Shaping a minibinder for a T9SS sorting domain protein

The surface covered by this binder is a patch of strands and an adjoining loop, where greasy side chains lie among polar and positively charged ones. It belongs to a T9SS type A sorting domain-containing protein from a Marinimicrobia bacterium, possibly just one domain of it. All structures and binding effects here are predictions from computer models, not measurements.

Target sequence: MKSPPLPAKFKMHAAYPNPFNPTTTLSYTLPNKNNVTIRLLDLRGGILKTHRLGKQNVGRQLFKIDGRNLASGTYIAQVETAGSVLNQKITLLK

Starting binder, 77 residues: DNVLATPADRRLFRLVRRIAREELRKYRAPADIDEVAREITRFTKSVGISDPKEVRESTEGIVARRVARQRARAAAQ

Predicted starting complex, target first:
Amino acid sequence: MKSPPLPAKFKMHAAYPNPFNPTTTLSYTLPNKNNVTIRLLDLRGGILKTHRLGKQNVGRQLFKIDGRNLASGTYIAQVETAGSVLNQKITLLK
Amino acid sequence: DNVLATPADRRLFRLVRRIAREELRKYRAPADIDEVAREITRFTKSVGISDPKEVRESTEGIVARRVARQRARAAAQ
Repeated sequence: MKSPPLPAKFKMHAAYPNPFNPTTTLSYTLPNKNNVTIRLLDLRGGILKTHRLGKQNVGRQLFKIDGRNLASGTYIAQVETAGSVLNQKITLLK
Repeated sequence: DNVLATPADRRLFRLVRRIAREELRKYRAPADIDEVAREITRFTKSVGISDPKEVRESTEGIVARRVARQRARAAAQ
């Protein structure tokens, strides 16, 4: 049994469910223990919510996004760690 | 990051570039349009944005924020 190849990349997995109503779960993989900030943005890049999670352990992480106070539409989920940023389109359909 | 790897990538880039050019002209902001378009295309591709309406909205917003930063830096000089 070989160890998994290079899990050391910062990557984001598809949020599920998507489209969502009213919640979805982001999934991302951290290559190192580090601070994580999660933001929800509109398509123009306006920041709607910011969640500062502090240090998160290496490996796969989950975060629930709550869209109860948002209009149906397309949003960007952003995960930032160590100055690196990943973004994912998510769609709220109430 | 090769934003011109596939026909779909090239279509996205051309759309982003057209919109970015329009927006930079609107703001009268000098920029390397191809470089700006590559950056935005990389972002929109990574996010999975391909619908032309969403591409336009995202591109317009990114350009606007870029111009605002550029002007803020110039004002601080």

At the start, F43 and V47 on the binder's second helix rest against target I76, and V47 also meets target N87 and forms a backbone hydrogen bond with target K89. From the following loop and third helix, I49, E54 and E57 gather around target L43. E54 also hydrogen bonds to target T74 and forms a salt bridge with target K89, while R65 hydrogen bonds to the backbone of target R44.

Each variant is made from the baseline, the best design so far, and compared with it. Residues are the binder's unless marked as the target's.

Q: What happens with S46A and E60L?

A: Computed binding hardly moves, so the baseline stays. Position 46, on the second helix, only grazes target N87 as serine or alanine. Position 60, on the third, likewise grazes target R44 as glutamate or leucine. Such marginal contacts probably leave little to lose.

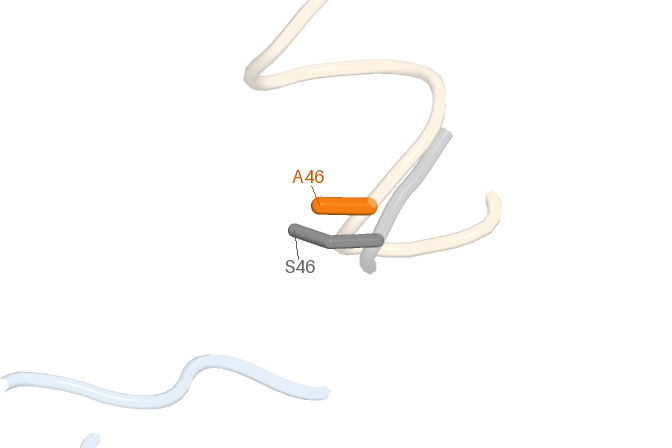
S46A, with no target residue near enough to draw; close-ups show old side chains in gray, new ones in orange and target residues in blue. Dashes in these pictures mark polar contacts in a single prediction; the text counts only contacts that most of the models share.

Q: How does the design respond to E57P with R65I?

A: The pair is predicted to destabilize the complex and is dropped. E57 lies against target L43 and R65 bonds to the backbone of target R44, but the variant cannot be placed reliably. Proline tends to disrupt helices, and isoleucine's side chain cannot hydrogen bond, so either could be responsible.

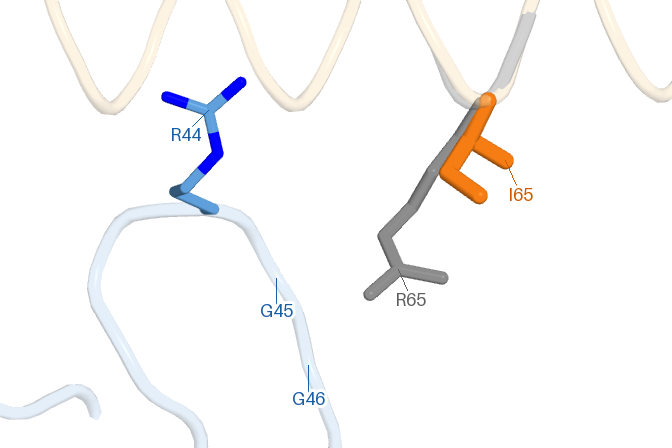
R65I overlaid on the baseline's pose, with target R44, G45 and G46.

Q: What about S58L and R66Y, both on the third helix?

A: Computed binding goes up, and both mutations enter the baseline. S58 only brushes target L43, whereas leucine brushes target L43 and I76. Position 66 has no lasting contact before or after. A greasy side chain plausibly suits those greasy neighbors, but such light contacts explain little. In the new model, I49 rests on target K89 and R65 on target G45.

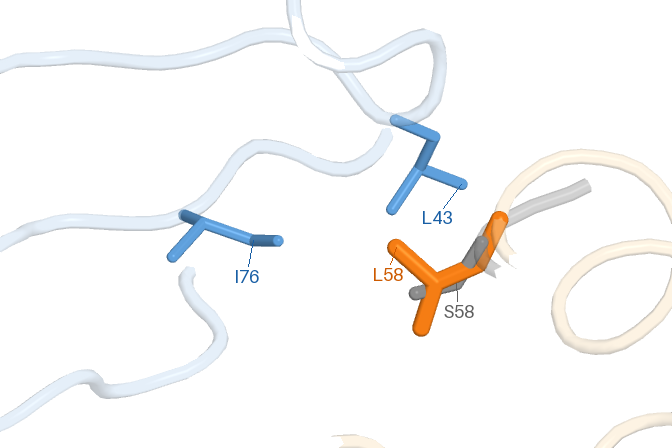
S58L with target L43 and I76.

Q: What follows from F43L together with G48A?

A: Computed binding falls sharply, and the baseline is kept. The F43 ring sits against target I76 and N87, while G48, in the loop, just reaches target K89. The variant has no dependable pose. Leucine may cover less surface than the ring, or the loop may need glycine's backbone freedom.

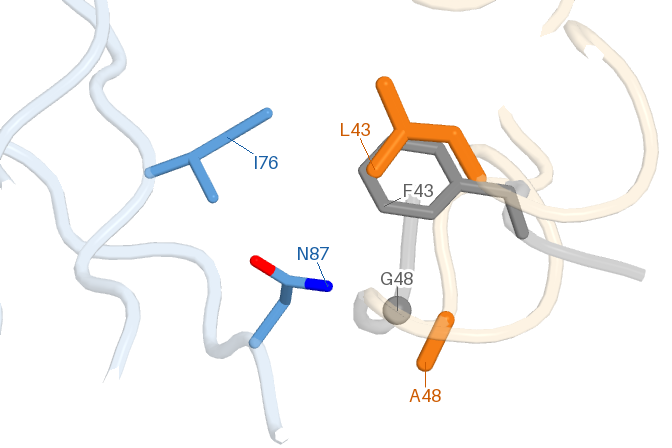
F43L and G48A with target I76 and N87.

Q: How do F43Y and E57D fare?

A: Computed binding is about level, and neither is adopted. Tyrosine keeps the ring against target I76 and N87. E57 leans on target L43 and R44; aspartate keeps the first contact and forms a salt bridge with the second. G48 gains a backbone hydrogen bond to target K89, but V47 stops packing against target I76 and K89, so gains and losses may cancel.

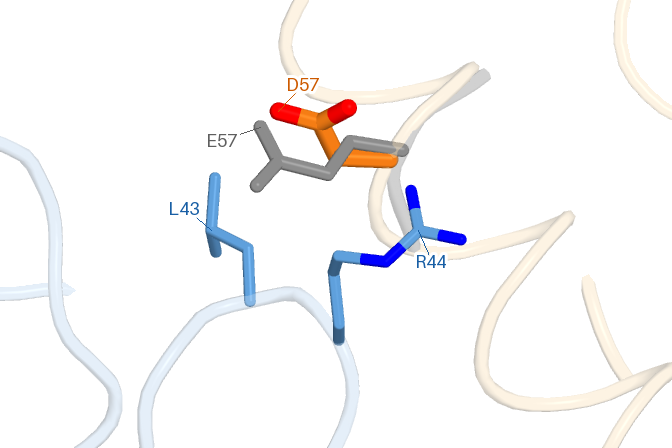
E57D with target L43 and R44.

Q: What is the effect of I49F and L58R?

A: They are predicted to destabilize the complex severely and are set aside. I49 lies along target K89 and L58 skims target L43 and I76; the variant's placement is uncertain. The ring may be too bulky for the loop, and arginine brings positive charge to a greasy spot near a target lysine.

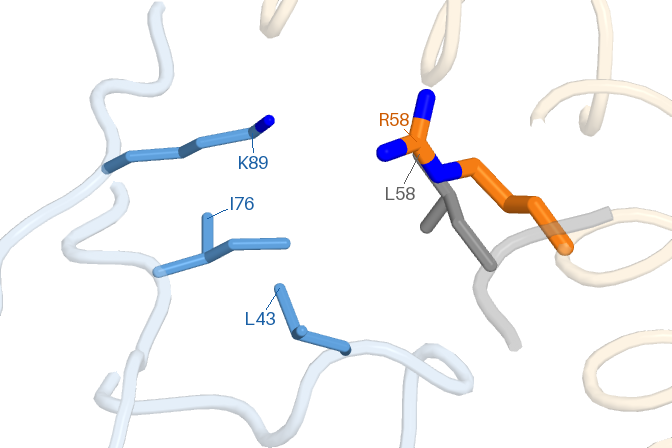
L58R with target L43, I76 and K89.

Q: And if I49H is combined with R65I?

A: Computed binding goes down steeply, leaving the baseline in place. I49 and R65 rest on target K89 and G45 respectively, and no trustworthy pose emerges without them. Histidine may be a poorer partner for the lysine's hydrocarbon stem, and isoleucine lacks arginine's reach.

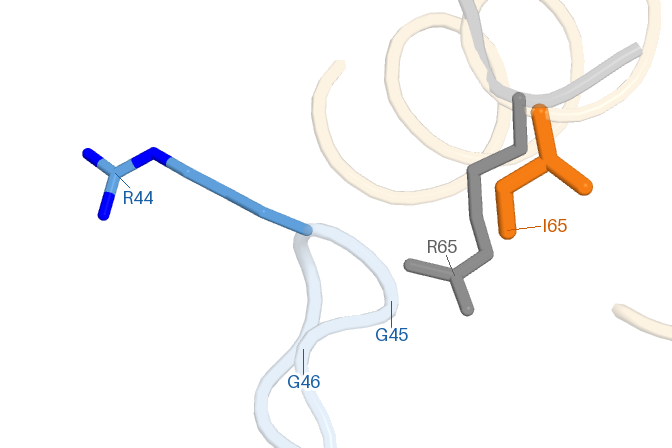
R65I overlaid on the baseline's pose, with target R44, G45 and G46.

Q: What do F43N and I49Q do?

A: A large destabilization of the complex is predicted, and the pair is discarded. Polar amides replace the hydrophobic side chains that meet target I76, N87 and K89. The variant cannot be positioned with confidence, so lost hydrophobic packing is a likely but unconfirmed reason.

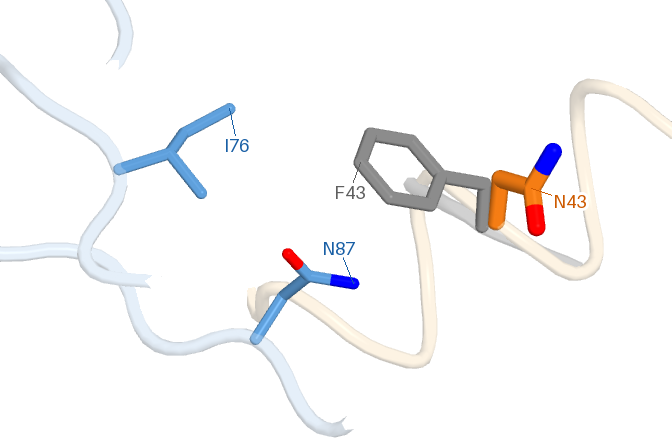
F43N overlaid on the baseline's pose, with target I76 and N87.

Q: How does E54I work out alongside L58M?

A: Computed binding drops a long way, and the baseline stands. E54 touches target L43, hydrogen bonds to target T74 and pairs with the charge of target K89. Isoleucine can supply neither polar interaction. That seems a bigger change than methionine replacing the lightly engaged L58, though there is no reliable pose to check.

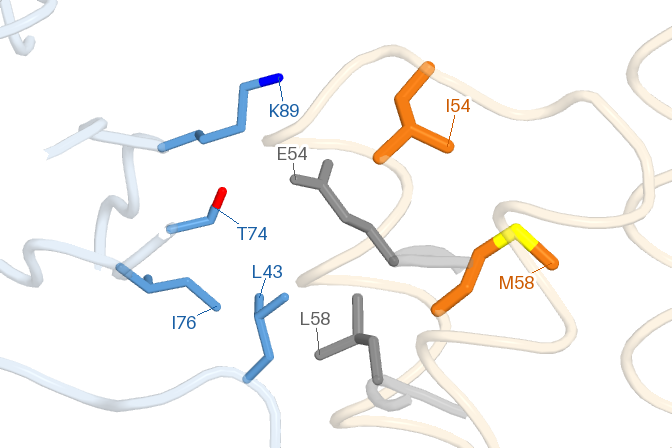
E54I and L58M overlaid on the baseline's pose, with target L43, T74, I76 and K89.

Q: What comes of I49V with R65L?

A: The complex is predicted to be much less stable, so neither is kept. Both side chains get shorter and may no longer reach target K89 and G45, but the pose is too uncertain to tell. Since both change together, even this mild trimming of I49 cannot be judged alone.

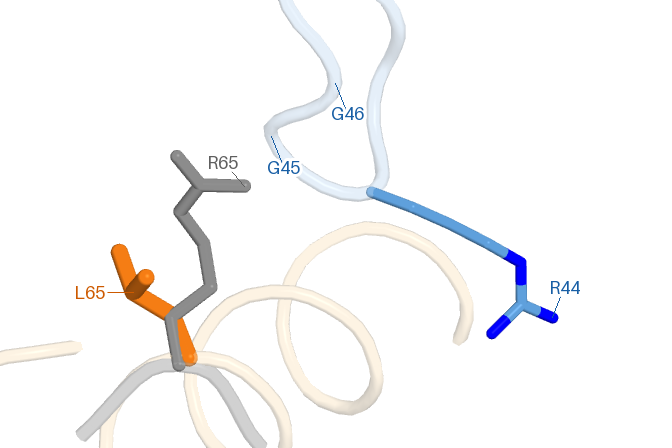
R65L with target R44, G45 and G46.

Q: Where do V47I and E57L lead?

A: They are predicted to stabilize the complex, and both join the baseline. I47 keeps valine's contacts with target I76 and N87 but gives up the packing and backbone bond with target K89. L57 lies against target L43 and R44, as glutamate did. E54 loses its salt bridge to target K89. The added hydrophobic surface may outweigh these losses, though neither mutation can be credited alone.

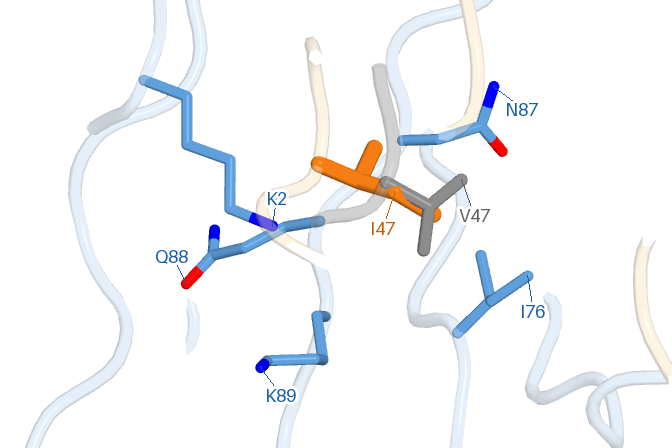
V47I with target I76, N87, Q88 and K89.

Q: What happens when L57Y accompanies E60R?

A: Computed binding plunges, and the baseline is unchanged. L57 rests on target L43 and R44, and E60 now has a salt bridge with that arginine. The variant finds no convincing pose. Reversing the charge probably brings repulsion, and tyrosine may also fit the leucine's space poorly.

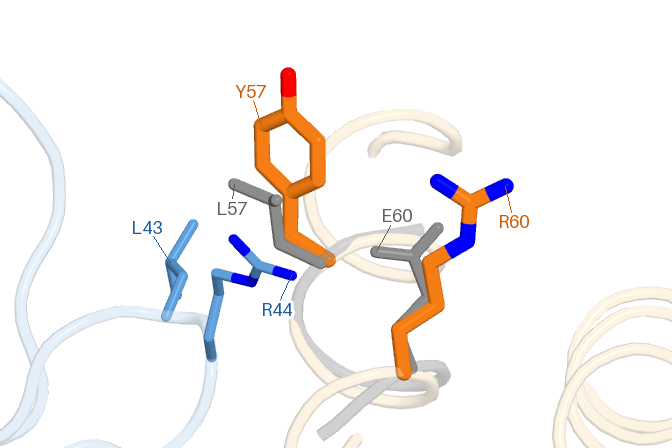
L57Y and E60R with target L43 and R44.

Q: What about T44A and I62Y?

A: Up goes computed binding, and both are carried forward. Position 44, on the second helix, has no stable target contact either way. On the third helix, I62 has none, and tyrosine only brushes target R44. The contacts do not explain the gain; alanine's preference for helices might contribute.

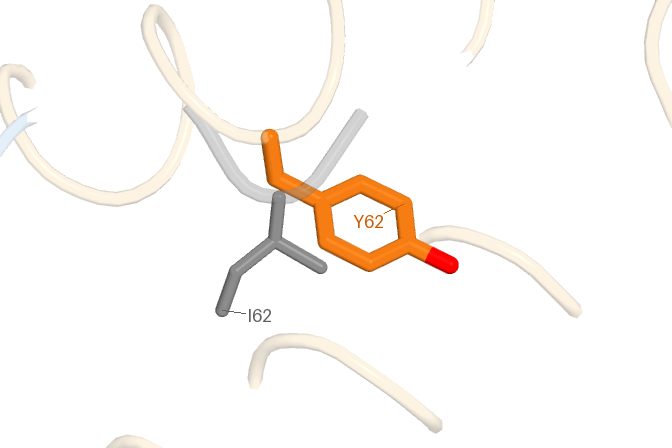
I62Y, with no target residue near enough to draw.

Q: What do E39A and S50T bring?

A: Computed binding is essentially unchanged, and so is the baseline. Neither position 39, on the second helix, nor position 50, in the loop, keeps contact with the target before or after, which probably explains the tolerance.

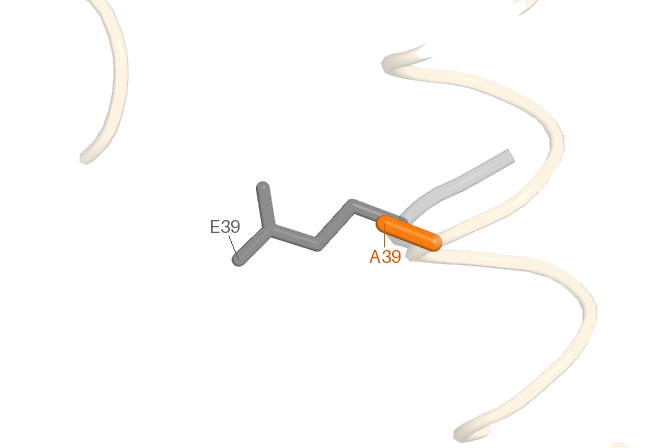
E39A, with no target residue near enough to draw.

Q: And E39A paired with I19L?

A: This variant is predicted neither to stabilize nor to destabilize the complex appreciably, and it is not taken up. Position 19, on the first helix, swaps one hydrophobic side chain for a similar one. Like position 39, it forms no persistent target contact in either design.

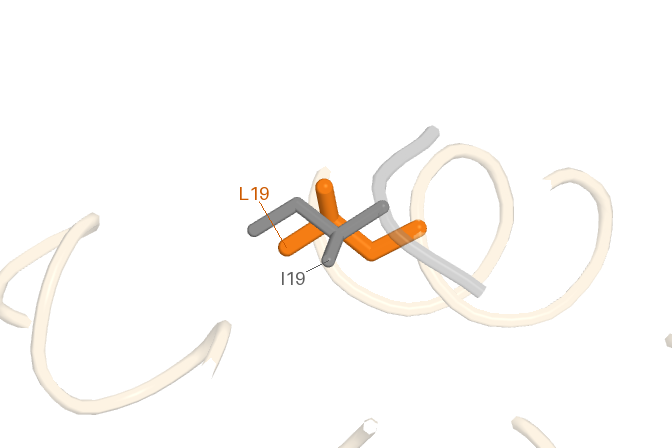
I19L, with no target residue near enough to draw.

Q: How do F43L and Y62R turn out?

A: Computed binding goes far down, and both are rejected. Where phenylalanine lies against target I76 and N87, leucine merely grazes the asparagine. Arginine at 62 loses tyrosine's faint contact with target R44. The ring at 43 looks like the larger loss, although position 62 may matter too.

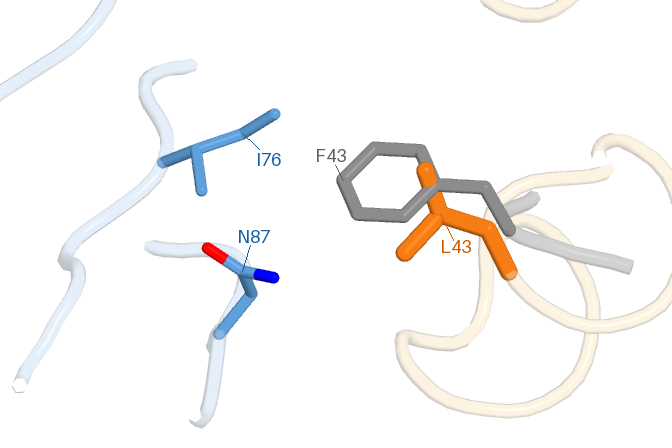
F43L with target I76 and N87.

Q: What results from F43I with Y62F?

A: The pair is predicted to destabilize the complex, so the baseline holds. I43 keeps no regular contact with the target, leaving target I76 and N87 without the ring, and F62 no longer brushes target R44. Hydrophobicity alone seems insufficient at 43; shape and reach probably count.

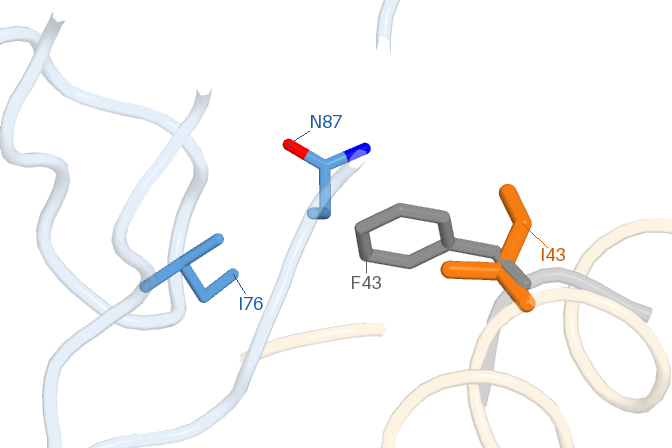
F43I with target I76 and N87.

Q: What is the outcome of E54I and E60L?

A: Computed binding suffers a large fall, and the variant is dropped without a credible pose. The mutations remove the groups that hydrogen bond to target T74 and pair with target R44. E60L was tolerated earlier, before that salt bridge appeared, so either loss could matter here.

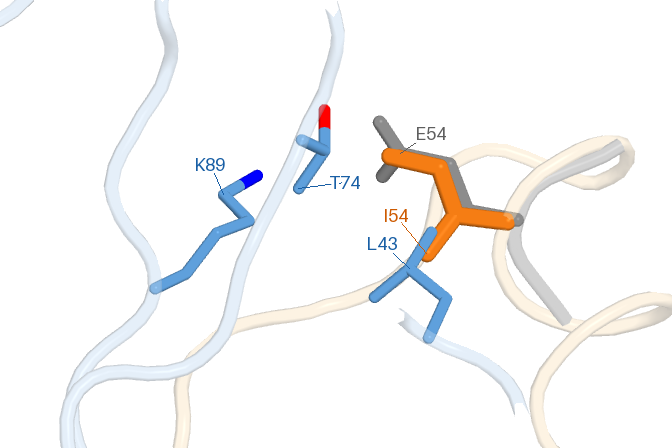
E54I overlaid on the baseline's pose, with target L43, T74 and K89.

Q: How does F43Y do with L57W?

A: Together they are predicted to destabilize the complex strongly, and neither is retained. Y43 still meets target I76 and N87, and W57 still meets target L43 and R44, so the contacts give no explanation. F43Y was tolerated alongside E57D, which casts suspicion on tryptophan's bulk without proving it.

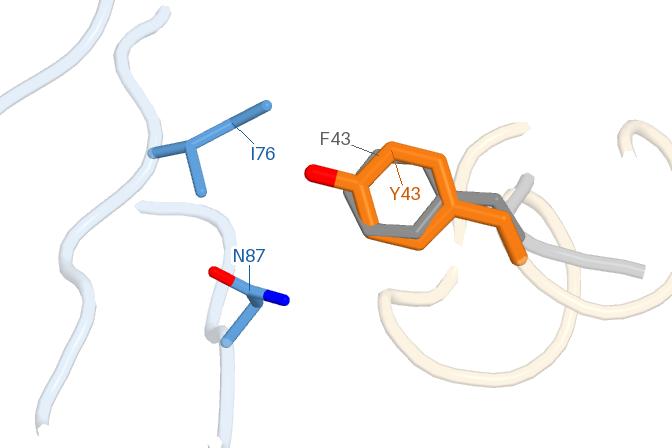
F43Y with target I76 and N87.

The best design overall carries T44A, V47I, E57L, S58L, I62Y and R66Y. Its computed binding is far above that of the start, and its interface is predicted with confidence.

Final binder: DNVLATPADRRLFRLVRRIAREELRKYRAPADIDEVAREITRFAKSIGISDPKEVRLLTEGYVARYVARQRARAAAQ

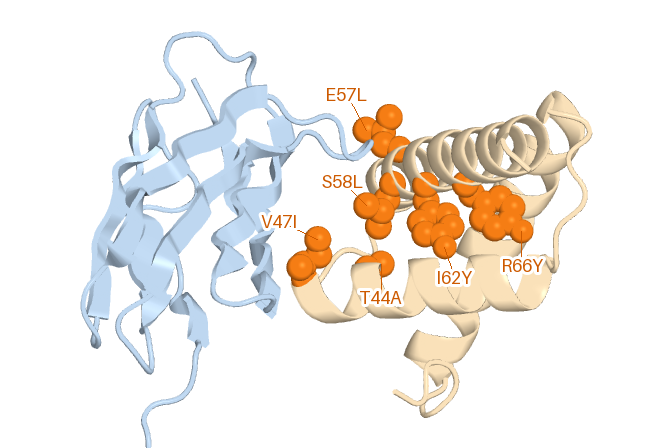
The whole final complex, with the target pale blue, the binder pale orange and side chains that differ from the start as orange spheres.

What this target wants can only be inferred, since every mutation came with a partner. The predictions favor an aromatic ring at 43 and a branched hydrophobic side chain at 47, covering target I76 and N87. In the loop they favor keeping G48, whose backbone hydrogen bonds to target K89, and I49, which lies along that lysine.

On the third helix they favor E54 for its hydrogen bond to target T74, a medium-sized side chain such as L57 against target L43 and R44, and leucine at 58. Target R44 is best met by a negative charge at 60 and by R65, which bonds to its backbone.

The predictions argue against non-aromatic residues at 43, replacing I49, hydrophobic substitutes for E54 or R65, proline or large rings at 57, and arginine at 58, 60 or 62. Positions 19, 39, 46 and 50 appear tolerant of the changes tried.